# Substitutions in an antibody Fv modelled against dihydroorotate dehydrogenase

The target is a bacterial dihydroorotate dehydrogenase, possibly a single domain of it.

Target sequence: MTDERTKMNATIYKIVPALLWQEARRAGQFAGAPIDLADGFIHFSTHDQVAETAARHFEGQTDLLLVAVDADALGDKLVYEPSRGGALFPHLYAPLTLDAVRWEKPLPLGADGKHIFPELAP

Starting Fv, with the heavy chain (HC) and light chain (LC) each numbered sequentially: VH: EVQLVQSGAEVKKPGESLKISCKASGYSFTSYLIGWVRQMPGKGLEWMGIINLRVSIIRYSPSFQGQVTISADKSISTAYLQWSSLKASDTAMYYCARIEHGDYIFTYWGQGTLVTVSS VL: DIQMTQSPSSLSASVGDRVTITCQASQDISKYLNWYQQKPGKAPKLLIYDASKLQTGVPSRFSGSGSGTDFTLTISSLQPEDIATYYCQQSPSPYLGTFGQGTKVEIK

All structures and binding outcomes described here are predicted by computation, and none comes from an experiment.

## 1. HC His101Thr

HC His101, in CDR-H3, lies against target Phe41 and Glu81 and forms a backbone hydrogen bond to target Ser83. With threonine in its place, computed binding is essentially unchanged. HC Thr101 retains only the Phe41 contact, which suggests that the other interactions add little in this setting. The starting design remains the parent sequence.

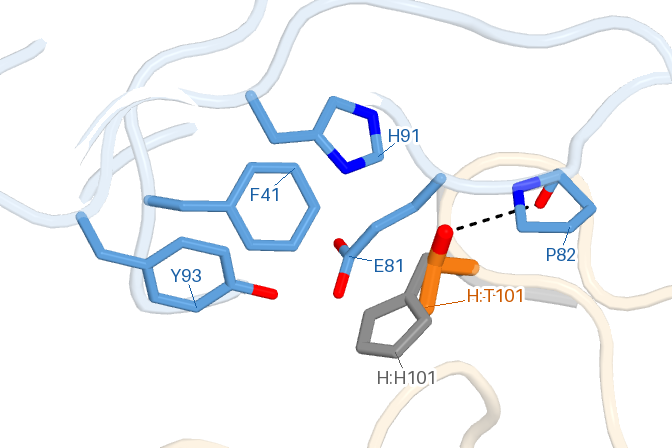
HC His101Thr near target Phe41, Glu81 and His91, with the old side chain gray, the new one orange and target residues blue. In every panel, a dashed line is a polar contact in that particular model; the text goes by what most predictions agree on, which may be fewer bonds.

## 2. HC Asp103Tyr and LC Pro94Gln

HC Asp103, in CDR-H3, hydrogen bonds to target Ser83 and the backbone of Arg84, and rests against that arginine. LC Pro94, in CDR-L3, touches Ile35 on a target helix. The variant replacing both is predicted to bind far worse.

No reliable pose emerges, so the new contacts are unknown. Tyrosine removes a negative charge beside an arginine, while glutamine replaces a rigid nonpolar ring with a flexible polar chain. Either could be responsible, and neither is kept.

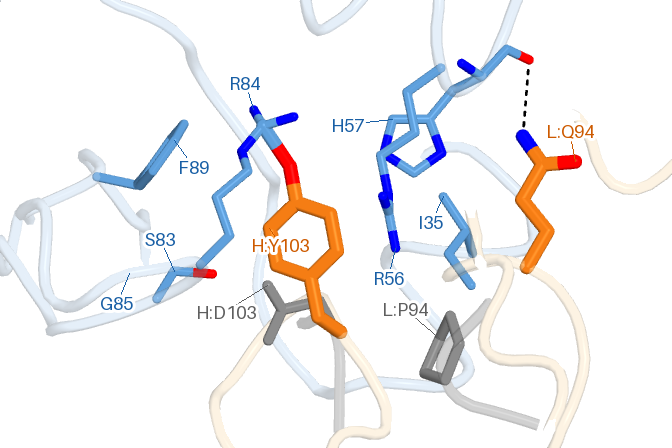
HC Asp103Tyr and LC Pro94Gln, shown with target Ile35, Arg56, Ser83 and Arg84.

## 3. HC Leu53Pro and HC Gly102Glu

HC Leu53, in CDR-H2, has no consistent contact with the target. HC Gly102, in CDR-H3, only grazes target Asp39, Phe41, His43 and Ser83. When they become proline and glutamate, computed binding goes up.

HC Pro53 also makes no consistent contact, but HC Glu102 hydrogen bonds to target His43 and His91, forms a backbone hydrogen bond to Ser83, and lies against Ser83 and Phe89. Nearby, HC Ile57 meets target Gly40 and HC Asp103 gains a salt bridge to Arg84. HC Arg54 loses target Val79, and HC Glu100 loses hydrogen bonds to the backbone of Arg84 and Gly85.

The glutamate plausibly fills a polar site that glycine leaves empty, although an effect of proline on loop shape cannot be excluded. Both substitutions enter the parent sequence.

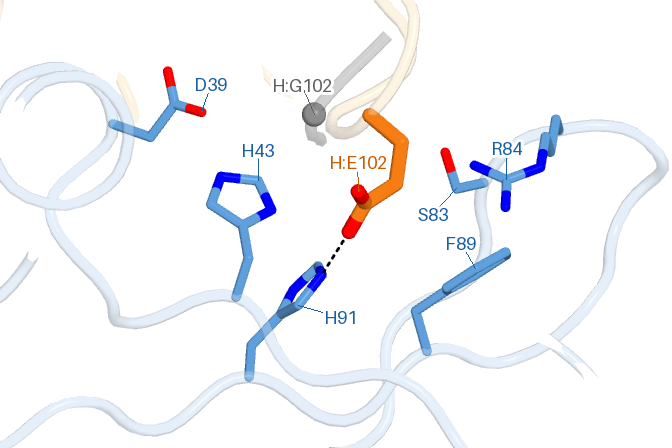
HC Gly102Glu among target His43, Ser83, Phe89 and His91.

## 4. HC Glu100Gly and LC Pro92Asn

HC Glu100, in CDR-H3, now only brushes target Pro82, Ser83 and Arg84, and LC Pro92, in CDR-L3, has no stable target contact. Predicted binding is much weaker with glycine and asparagine at these positions.

Neither new residue engages the target steadily. HC Asp103 loses a salt bridge to target Arg56, while LC Ser91 gains a backbone hydrogen bond to that arginine, HC Glu102 settles against His43, and LC Asp50 is no longer close to the like charge of Glu52. These shifts hardly explain so large a drop. Adding a glycine or removing a proline may loosen the binding loops, and the parent sequence is retained.

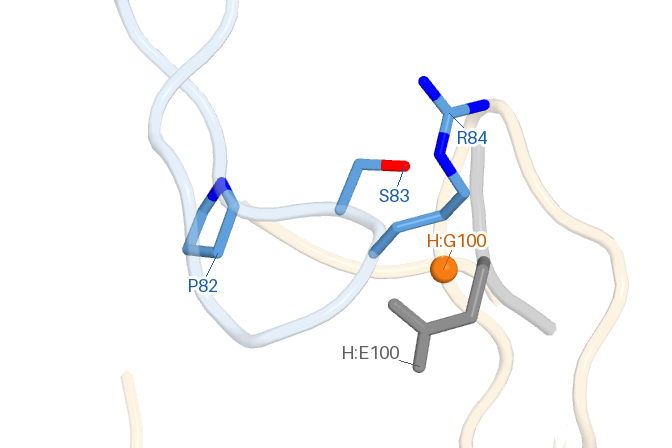
HC Glu100Gly beside target Pro82, Ser83 and Arg84.

## 5. HC Tyr104Lys

HC Tyr104, in CDR-H3, contacts target Ile35 and hydrogen bonds to Asp39 on the same helix. The lysine variant comes out ahead in the prediction.

HC Lys104 gives up Ile35 and forms a salt bridge with Asp39, and HC Glu100 recovers its hydrogen bond to the backbone of target Arg84. A positive charge probably suits the aspartate better than a neutral hydroxyl does, enough to offset the lost packing. This variant becomes the parent sequence.

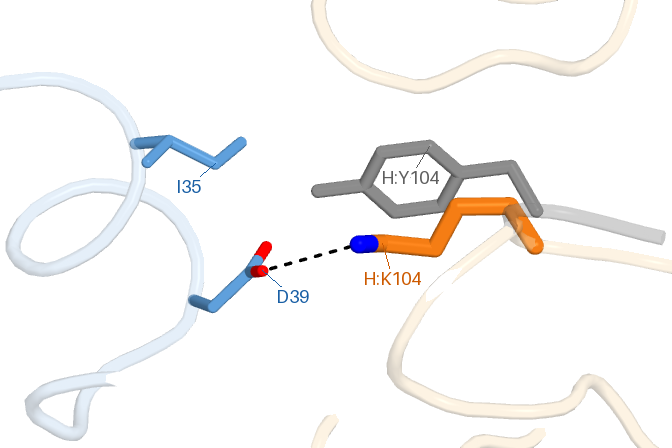
HC Tyr104Lys next to target Ile35 and Asp39.

## 6. HC Glu102Val

HC Glu102 hydrogen bonds to target His43, His91 and, through its backbone, Ser83, and it also touches Phe89. Valine here sends computed binding sharply down, and no dependable pose is found. A short, branched hydrocarbon cannot accept hydrogen bonds from the histidines and may also crowd the loop backbone. The glutamate stays.

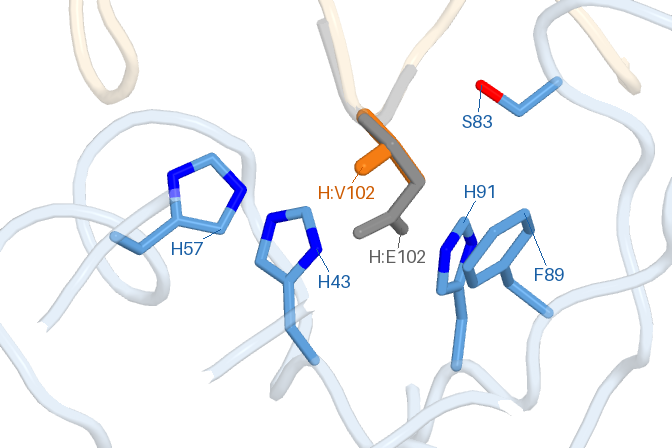
HC Glu102Val with target His43, Ser83, Phe89 and His91.

## 7. HC His101Arg

In the current parent sequence, HC His101 sits against target Phe41, Glu81 and His91. The arginine variant is predicted to bind worse.

HC Arg101 keeps those contacts and adds a salt bridge to Glu81 and a hydrogen bond to Tyr93. LC Tyr32 gains a hydrogen bond to the backbone of target Arg56, but HC Asn52 loses its own to Tyr93. The long side chain may be competing for partners that CDR-H2 already engages, so that its new bonds bring no net gain. The substitution is dropped.

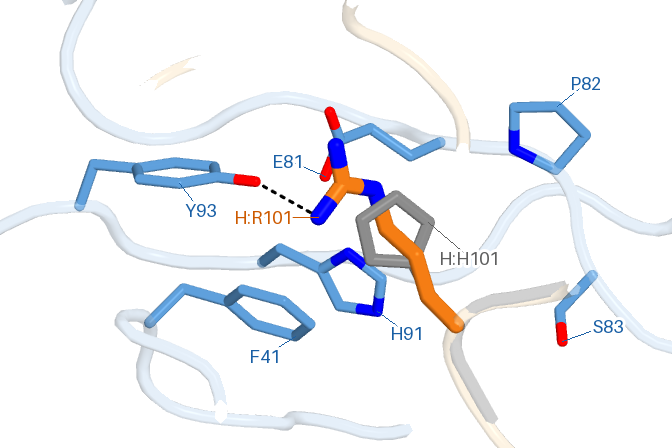
HC His101Arg near target Phe41, Glu81, His91 and Tyr93.

## 8. HC Val55Leu and LC Tyr32Phe

HC Val55, in CDR-H2, rests on target Tyr93, and LC Tyr32, in CDR-L1, on target Arg56. With leucine and phenylalanine, respectively, predicted binding is weaker.

Both contacts survive, LC Phe32 also reaches target His57, HC Arg54 gains packing against Glu81, and LC Asp50 moves clear of Glu52. However, HC Asn52 loses its hydrogen bond to the backbone of target Asp39, and HC Glu100 no longer touches Ser83. The larger leucine may displace CDR-H2, or the tyrosine hydroxyl may matter; the paired change cannot distinguish these. Neither is carried forward.

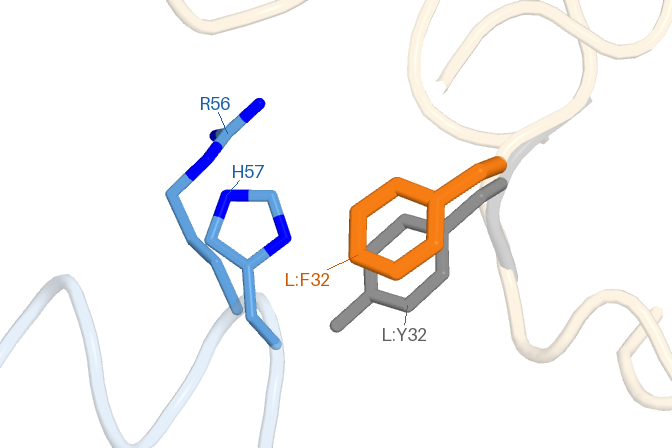
LC Tyr32Phe beside target Arg56 and His57, with the old binder superimposed on the new pose.

## 9. LC Ser30Asp and LC Asp50Tyr

LC Ser30, in CDR-L1, makes only glancing contact with target Glu59. LC Asp50, in CDR-L2, forms a salt bridge with target Arg56 while lying close to the negatively charged Glu52. Substituting both puts the variant behind in the prediction.

LC Asp30 brings a negative charge near Glu59, LC Tyr50 merely lies against Arg56, and HC Asp103 loses its packing on target Arg84. The added repulsion and the missing salt bridge are both plausible causes. The parent sequence stands.

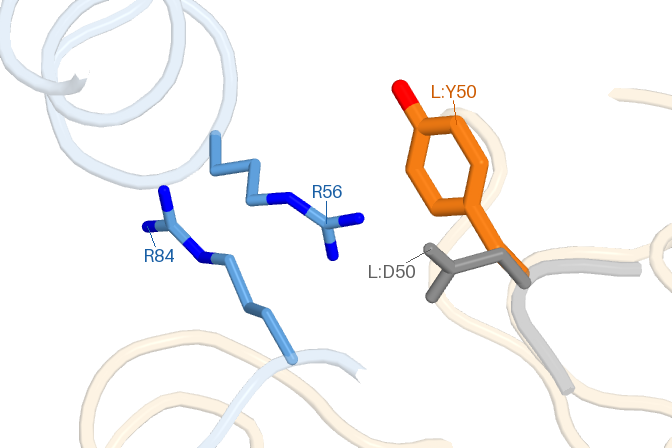
LC Asp50Tyr with target Arg56 and Arg84.

## 10. HC Asp103Thr and LC Tyr32Asp

HC Asp103 forms salt bridges with target Arg56 and Arg84, and LC Tyr32 lies along Arg56. When they become threonine and aspartate, computed binding goes down.

LC Asp32 makes a new salt bridge to Arg56, but HC Thr103 scarcely reaches that residue and lets go of Arg84. HC Asn52 also loses its bond to the backbone of target Asp39. The relocated acid apparently fails to make up for an aspartate serving both arginines, the aromatic packing, or both. These substitutions are discarded.

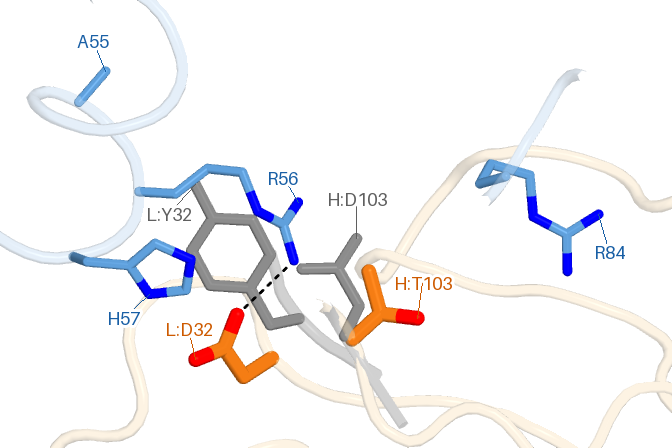
HC Asp103Thr and LC Tyr32Asp around target Arg56, His57 and Arg84.

## 11. HC Ser31Val

HC Ser31, in CDR-H1, touches target Pro82. Valine leaves predicted binding about the same. It contacts Glu81 as well as Pro82, but extra nonpolar surface beside a charged residue probably offers little. Serine is retained.

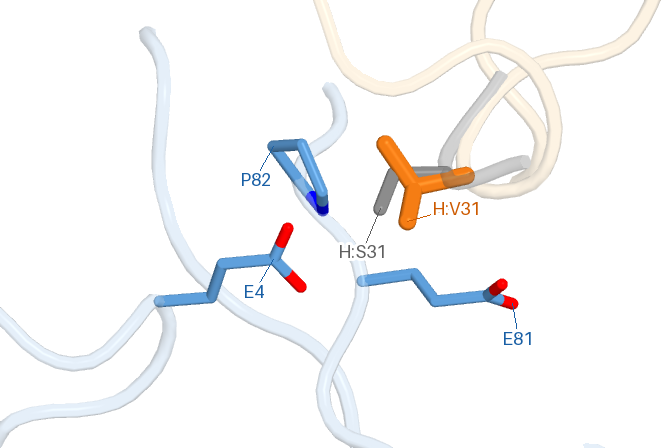
HC Ser31Val beside target Glu81 and Pro82.

## 12. HC Tyr32Ile

HC Tyr32, also in CDR-H1, packs against target Pro82. With isoleucine, the design is predicted to bind worse. The Pro82 contact persists, so the contacts alone do not explain the result. Aromatic rings often stack well on proline, and a branched aliphatic chain may be a poorer match. The parent sequence keeps its tyrosine.

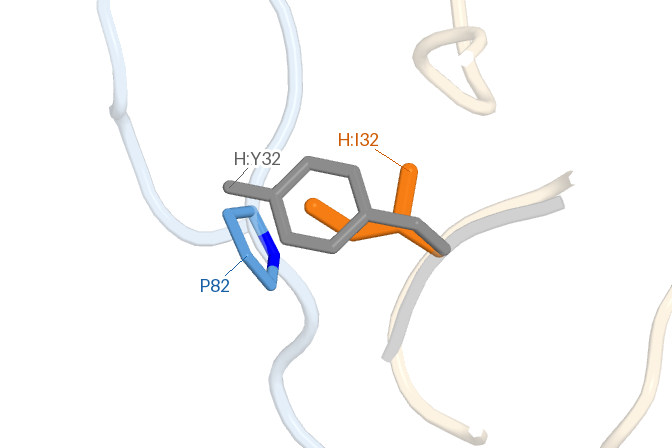
HC Tyr32Ile against target Pro82.

## 13. HC Glu102Leu

Leucine replaces HC Glu102, the residue that hydrogen bonds to target His43 and His91 and lies against Ser83 and Phe89. Predicted binding is far weaker, and the complex cannot be modelled with confidence. Leucine is closer to glutamate in size than valine is, so their shared outcome points to polarity more than shape: a nonpolar group probably leaves the histidines without a partner. Glutamate again stays.

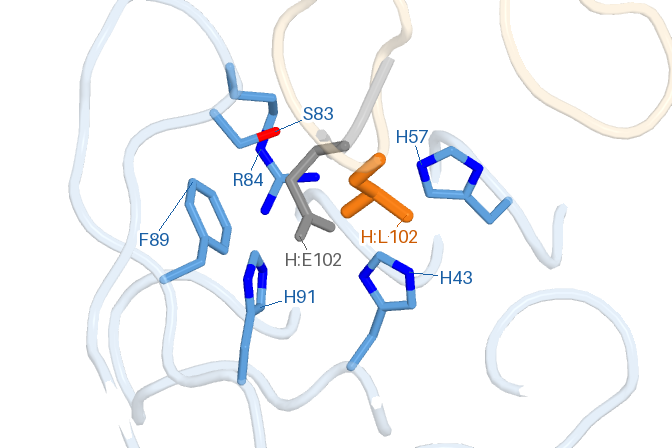
HC Glu102Leu among target His43, Ser83, Phe89 and His91.

## 14. HC His101Thr

The substitution from variant 1 is now made in a parent sequence carrying HC Pro53, Glu102 and Lys104, where HC His101 contacts target Phe41, Glu81 and His91. This time the variant comes out ahead in the prediction.

HC Thr101 keeps Phe41 and His91 but releases Glu81, which HC Ser31 now touches, and HC Glu100 loses contact with target Ser83. The contacts give no clear reason for the gain. A compact residue may fit better once HC Glu102 occupies the adjacent site, which would agree with both the earlier neutral result and the weaker prediction for arginine. The substitution is kept.

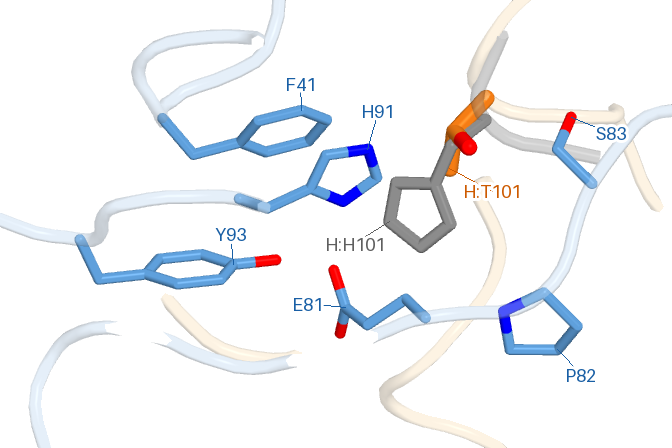
HC His101Thr with target Phe41, Glu81 and His91.

## Final design and target preferences

Variant 14 is the best design overall. It carries HC Leu53Pro, His101Thr, Gly102Glu and Tyr104Lys with an unchanged LC, has a confidently modelled interface, and is predicted to bind far better than the starting Fv.

Final sequence: VH: EVQLVQSGAEVKKPGESLKISCKASGYSFTSYLIGWVRQMPGKGLEWMGIINPRVSIIRYSPSFQGQVTISADKSISTAYLQWSSLKASDTAMYYCARIETEDKIFTYWGQGTLVTVSS VL: DIQMTQSPSSLSASVGDRVTITCQASQDISKYLNWYQQKPGKAPKLLIYDASKLQTGVPSRFSGSGSGTDFTLTISSLQPEDIATYYCQQSPSPYLGTFGQGTKVEIK

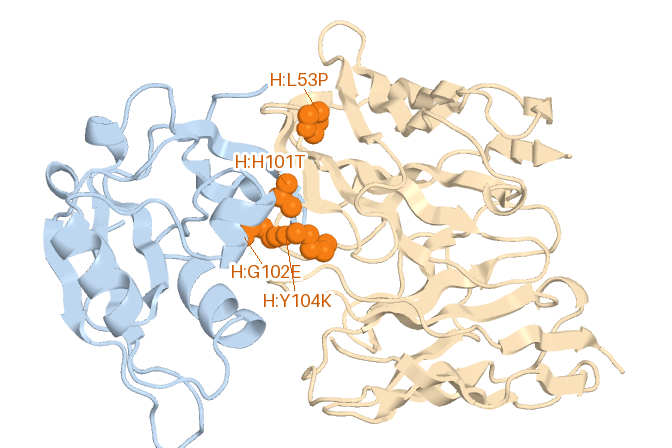
The final complex, with the target pale blue, the binder pale orange and side chains that differ from the start as orange spheres.

The predictions favor a CDR-H3 matched to the target's polar and charged groups. That means glutamate at HC 102 for target His43 and His91, aspartate at HC 103 for Arg56 and Arg84, and lysine at HC 104 for Asp39. Alongside these, a small threonine at HC 101 suits Phe41 and His91.

Around this core, the favored design pairs HC Arg54 with target Glu81, HC Arg59 with Asp39 and LC Asp50 with Arg56, and HC Asn52 bonds to the backbone of Asp39. Packing comes from HC Tyr32 on target Pro82, HC Val55 on Tyr93, LC Tyr32 on Arg56 and LC Pro94 on Ile35.

The predictions most clearly disfavor valine or leucine at HC 102, followed by arginine at HC 101 and isoleucine at HC 32. On the less direct evidence of paired substitutions, they also argue against removing the acids facing the target's arginines, placing an acid near target Glu59, or replacing HC Glu100 and the CDR-L3 prolines, even where those residues make little contact.